# A nanobody against antibiotic biosynthesis monooxygenase

The binder covers a surface of the Paracoccaceae antibiotic biosynthesis monooxygenase where a helix runs through a loop into a strand, flanked by another helix and the C-terminal region. None of these nanobodies has been made or assayed, and both structures and binding effects are predictions.

Target sequence: MRTVTLSGFLIARSLEEADRIAALLPAHAASTRAEPGCLSFEVWRSQADPVRFAVREVFADRAAFDRHQEALAASPWGRATSGVPRDYRITEGLAPAVLRGPVRPRERE

Starting nanobody: QLQLVESGGGLVQAGGSLRLSCTASGSAVKMGWFRQGPGKEREFVASISGVTGSTYYVDSVKGRFTISRDNAKNTLYLQMNSLKSEDTAVYYCAALTIVGGISYWHWGKGTRVTVSS

Here is the predicted structure of the unmutated complex.
Amino acid sequence: MRTVTLSGFLIARSLEEADRIAALLPAHAASTRAEPGCLSFEVWRSQADPVRFAVREVFADRAAFDRHQEALAASPWGRATSGVPRDYRITEGLAPAVLRGPVRPRERE
Amino acid sequence: QLQLVESGGGLVQAGGSLRLSCTASGSAVKMGWFRQGPGKEREFVASISGVTGSTYYVDSVKGRFTISRDNAKNTLYLQMNSLKSEDTAVYYCAALTIVGGISYWHWGKGTRVTVSS
């Protein structure tokens, strides 16, 4: 059983949409990080392109990831972002960020 | 810098038990154990929330391993029962802290567990 990493970008369709998403992010991050199977959760708004949010999430296994996805659909964040374009990659195996300590997503730098 | 020091590893026969300990120099929002077997990638074993105490285990250790924490001592434990040769690995303590909205993972150096037939 291997860890699941989701990484990529959430791309708001306007600055107004990005501002609404950003307002929900603190509560969403806290709730996600409290999930027993969540190992890491980072979402960071790009300073260079404020409609883009860099995303990196690490879950203990596929089951933990799937439970998160189900919970997400019913959450305020999930509802607010349901139509927002995404460019995600899902990989298995322990992510470098978890192995080496803090790693900012590229868009955060 | 959060420091993590593991102990309790050793050689044990299959079917036996070991208890691993990890002393942390400070608080963490989540702590856990990972392991790396010979020729394998590091894998998640178990975690416990520093906030709620909720636990999570991979299927391969459920019912055999118990993660627990003594908050007063900032010490994380892994009780490993009914050990199998497949449990042979270096076990790493890991801890997550959040500072200024940024996540920081901290790792111990590991403690070796060898399960012999």

Numbering is sequential along each chain and follows no antibody scheme. Target residues R33 to E42 form the centre of the site, offering exposed backbone and the nonpolar L39. Below, target residues are labelled as such; all others belong to the binder.

## The central loop and its neighbours

The first candidate is K30W/T55I/Y104M. K30 hydrogen-bonds to the backbone of target R33, E35 and C38, T55 grazes target P36, and Y104 rests on target P102. The combination is predicted to weaken binding greatly. No reliable pose emerges, perhaps because tryptophan cannot reproduce lysine's hydrogen bonds, though the other mutations may contribute.

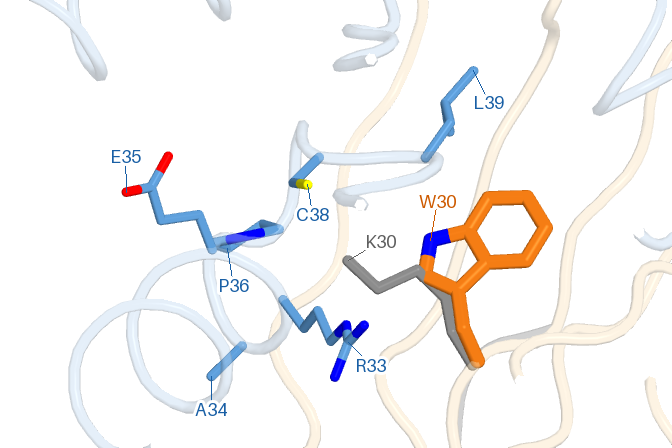
K30W overlaid on the earlier pose, with the old side chain gray, the new one orange, and target residues including R33, E35 and C38 blue. Each close-up shows one of several predicted models, with close polar atoms joined by dashes; the discussion ignores those that don't recur across predictions.

In S54N/Y56A/S103G, S54 brushes target P36, Y56 covers target P36, G37, A60, D61 and A64, and S103 hydrogen-bonds to target E42. This candidate is far inferior by the score. Its placement is uncertain, and losing the broad tyrosine contact is a plausible cause.

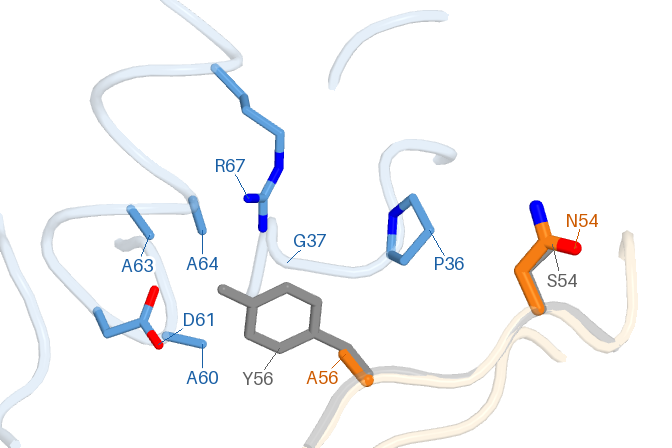
Y56A and S54N overlaid on the earlier pose, near target P36, A60 and D61.

I98V/S103R alters I98, which lies against target R33, and S103, the partner of target E42. The pair is computed to be favorable and becomes the running best. V98 loses steady contact, while R103 packs against target R33 despite their like charges. Y56 gains a hydrogen bond to the backbone of target A64, and K30 loses its bond to target R33. These mixed changes do not clearly explain the gain.

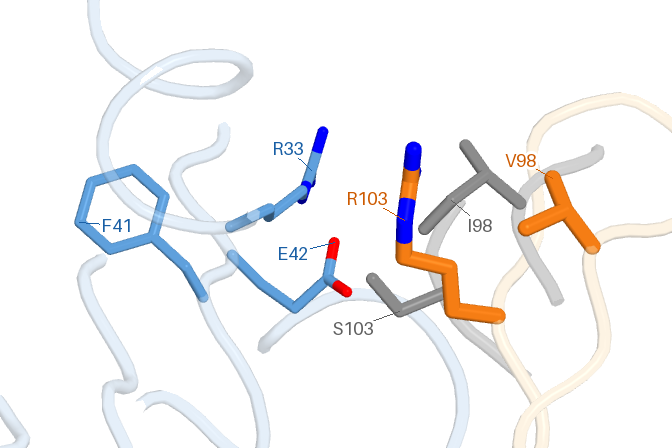
S103R and I98V with target R33, F41 and E42.

Next comes Y56W/I102V/Y104W. Y56 now hydrogen-bonds to target D61, A64 and R67, I102 skims target P102, and Y104 has no steady partner. The candidate is inferior by the score. V102 and W104 both meet target P102, but W56 keeps only the hydrogen bond to target D61, suggesting that tyrosine suits this partly polar patch better.

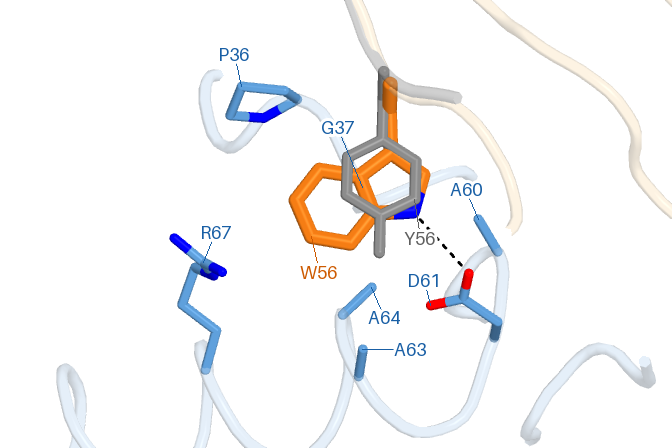
Y56W with target P36, D61, A64 and R67.

## The strand and the adjoining helix

V29Y/S49N/R103F replaces two residues without steady contacts, along with the arginine beside target R33. It is predicted to strengthen binding and takes over as the running best. The pose shifts: F103 lies along target R33, S40, F41 and E42, its backbone hydrogen-bonding to the last, and Y29 bonds to the backbone of target R33. Both the new contacts and relief of charge repulsion may help.

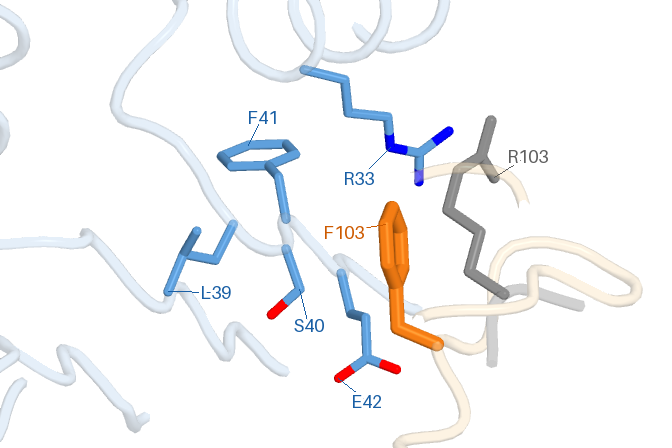
R103F with target R33, S40, F41 and E42.

G101R/F103K changes that phenylalanine and a glycine lightly touching target R33 and E42. The result is computed to be strongly unfavorable. No dependable pose is found. Added positive charge near target R33 could be responsible, although arginine at 103 was accommodated earlier.

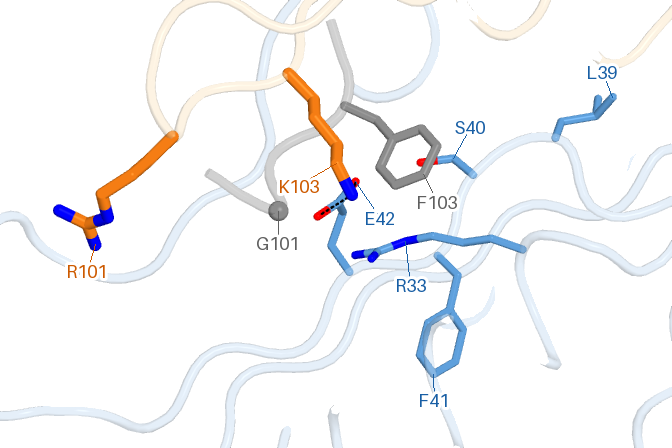
F103K and G101R with target R33, S40 and E42.

G101N/H106A alters the same glycine and a histidine resting on target P102. By the score, it is far inferior. Neither new residue holds a contact, and K30 and L96 leave target L39. Lost packing may outweigh the hydrogen bonds that K30 and S47 regain to the target backbone.

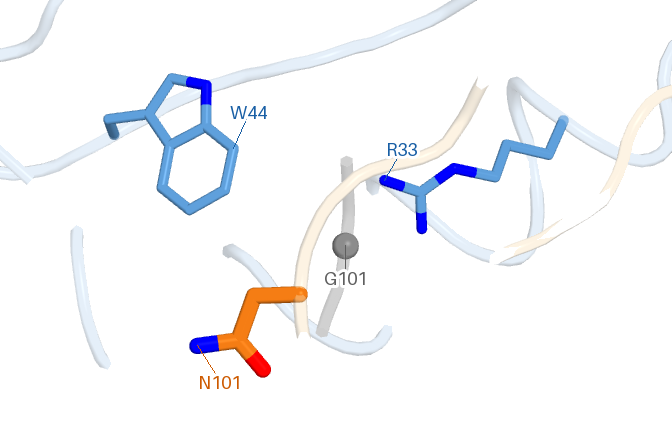
G101N with target R33 and W44.

In I102S/Y104E, the original side chains lie against target R108 and P102, respectively. Binding is predicted to weaken sharply. S102 only grazes target E42, E104 has no steady partner, and F103 leaves target F41. This stretch of the binder probably benefits from larger nonpolar surfaces.

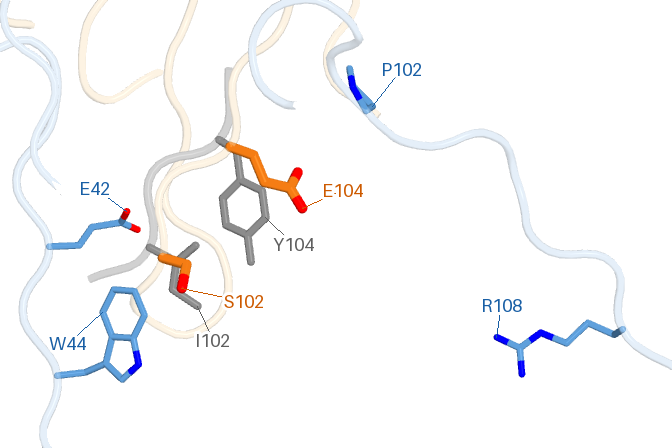
I102S and Y104E with target E42, P102 and R108.

## Around target P36 and L39

K30W/W105Q changes two residues that meet target L39. K30 also bonds to the backbone of target C38, while W105 reaches target V58 and V98. The pair is computed to be highly unfavorable. The binder has no convincing placement, plausibly because a polar anchor and a hydrophobic contact disappear together.

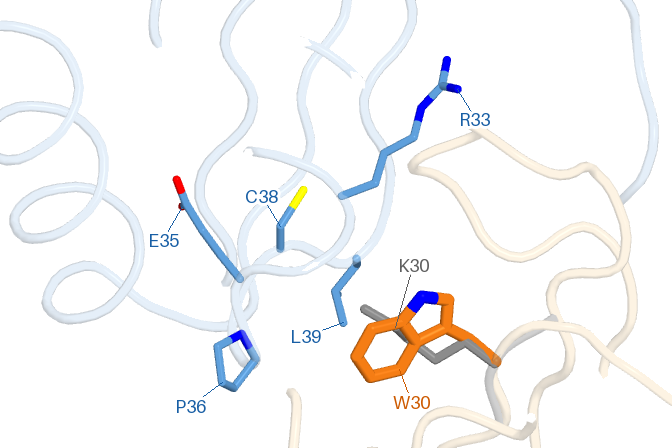
K30W overlaid on the earlier pose, near target R33, C38 and L39.

S47G/T55Q replaces residues that only brush target P36 and, for S47, target L39. It is far inferior by the score. No reliable pose results, which such light contacts do not explain.

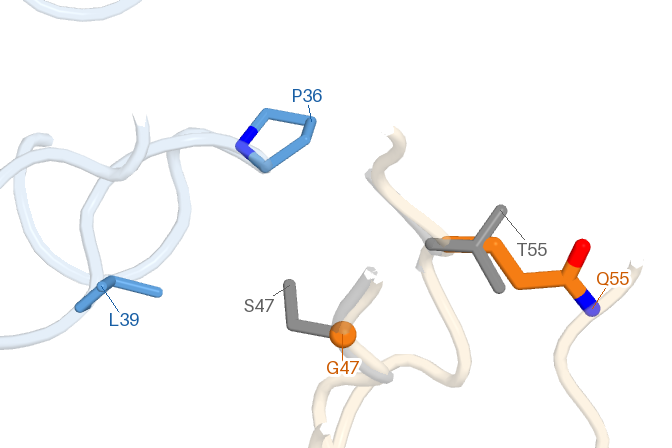
S47G and T55Q overlaid on the earlier pose, near target P36 and L39.

## Along target S40 to W44

T52G/F103T pairs a position without steady contact with the ring spanning target R33 and S40 to E42. Binding is predicted to strengthen, making this the running best. T103 retains packing with target S40 and E42, plus the backbone hydrogen bond. Y29 now lies against target R33 and bonds to the backbone of target L39, while K30 recovers its bond to target R33. The smaller threonine may let these neighbours settle, though T52G could also contribute.

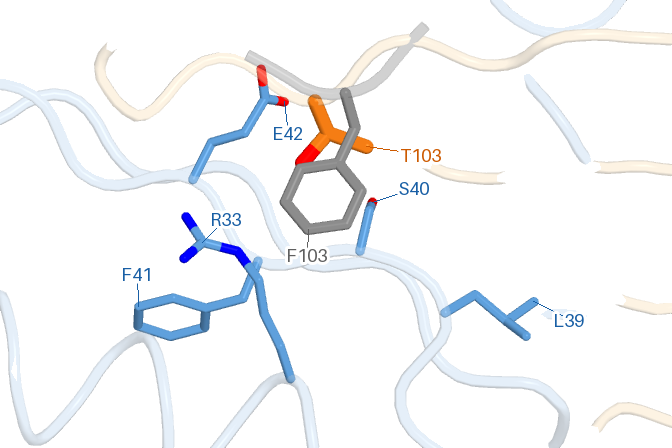
F103T with target R33, S40 and E42.

V99N/T103K changes a valine with no steady partner and the threonine on target S40 and E42. It is computed to be very unfavorable. The pose becomes uncertain. Lysine may fit poorly at 103, but neither candidate containing it isolates its effect.

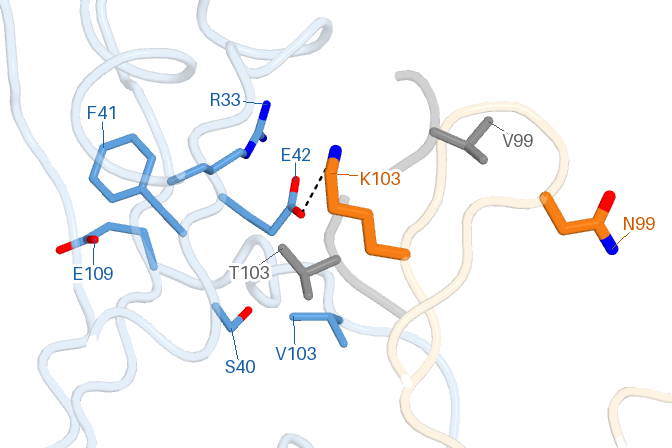
T103K and V99N with target R33, S40 and E42.

In S47T/N49S/I102W, S47 and N49 hydrogen-bond to the backbone of target P36 and A34, respectively, and I102 skims target E42. The candidate is inferior by the score. T47 keeps its bond and W102 reaches target W44, P105 and R108, but S49 loses contact and K30 no longer packs against target C38 and L39. Gains at the rim apparently fail to repay losses at the centre.

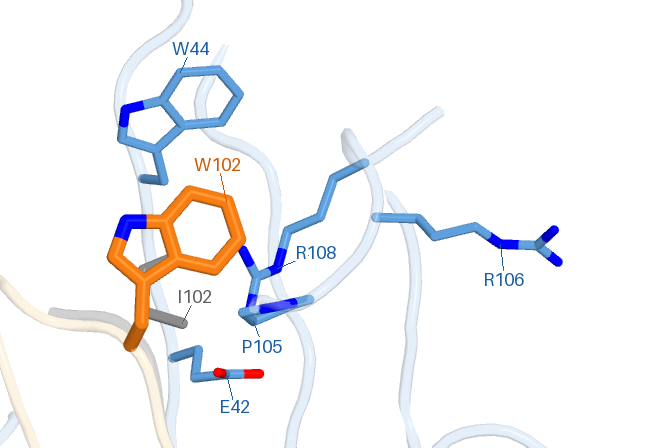
I102W with target W44, P105 and R108.

Y29V/I102S/Y104E replaces the tyrosine on target R33 and L39, the isoleucine near target E42, and the tyrosine on target P102. It is predicted to weaken binding substantially. In a shifted pose, S102 meets target W44, but V29 and E104 lack steady contacts and K30 leaves target C38 and L39. D59 also approaches the like-charged target D61. The tyrosines may help hold the binder's orientation.

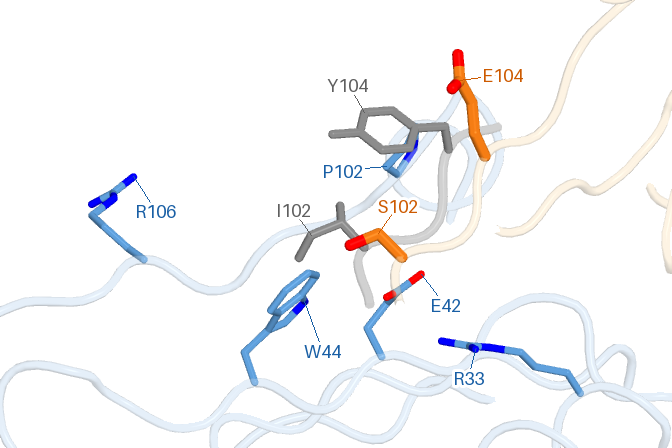
I102S and Y104E with target E42, W44 and P102.

## The flanks of the central loop

S47N/G101E changes the serine bonded to target P36 and a glycine grazing target R33 and F41 to V43. The pair is computed to be unfavorable. N47 preserves the hydrogen bond and E101 packs against target W44, so the contacts offer little explanation. The binder's loop may need glycine's backbone freedom.

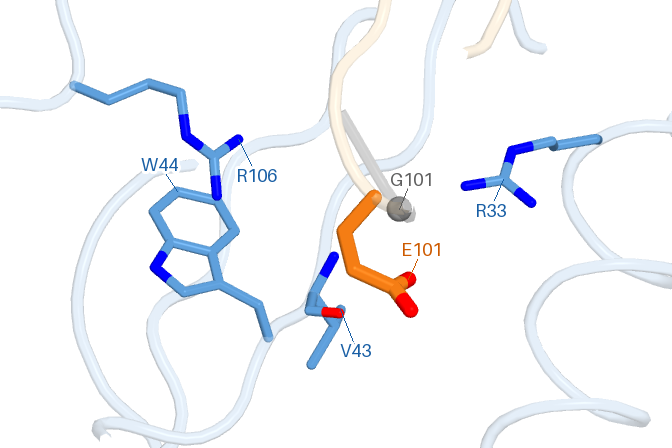
G101E with target R33, V43 and W44.

Y56E/V98Y alters the tyrosine that spans target P36 and A64 and bonds to target D61, plus a valine now touching target R33. By the score, it is greatly inferior. No trustworthy pose emerges. Glutamate removes the ring and would put negative charge beside target D61, although added bulk at 98 may also matter.

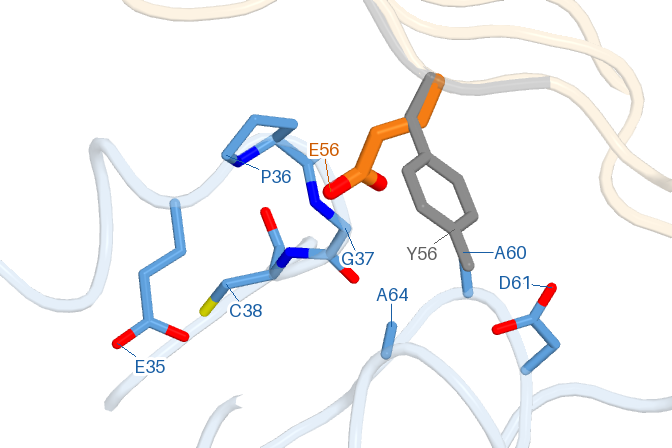
Y56E overlaid on the earlier pose, near target P36, D61 and A64.

## The whole interface

The overall best design carries V29Y/S49N/T52G/I98V/S103T. It is far superior to the start by the score, and its interface is predicted with confidence.

Final nanobody: QLQLVESGGGLVQAGGSLRLSCTASGSAYKMGWFRQGPGKEREFVASINGVGGSTYYVDSVKGRFTISRDNAKNTLYLQMNSLKSEDTAVYYCAALTVVGGITYWHWGKGTRVTVSS

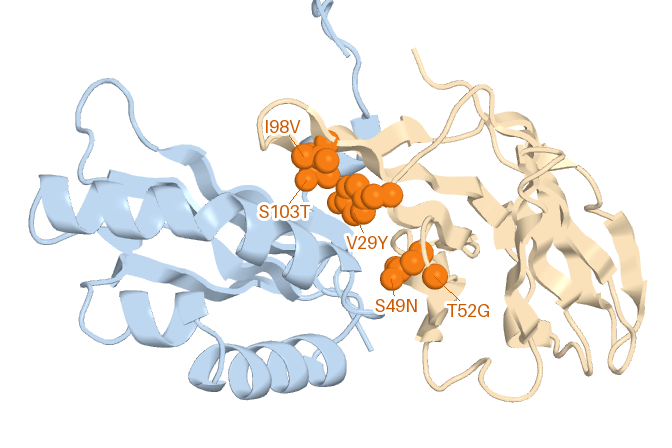
The final complex, with the target pale blue, the binder pale orange, and side chains differing from the start as orange spheres.

The predictions favor a binder that hydrogen-bonds to the target's exposed backbone from R33 to L39, using Y29, K30, S47 and N49. They favor tyrosine at 56, with its ring over target P36 and G37 and a hydrogen bond to target D61. At 103, a compact threonine suffices for packing while its backbone bonds to target E42.

Nonpolar surfaces complete the modelled interface: F44, L96 and W105 surround target L39, F34 and W107 cover target L94, and Y104 and H106 rest on target P102. At the edge, E41 forms a salt bridge with target R2.

Because every candidate combines mutations, individual preferences remain inferences. The predictions argue against tryptophan at 30, lysine at 103, serine at 102 paired with glutamate at 104, and replacing Y56 or G101. They favor keeping the central contacts over trading them for extra packing at the rim.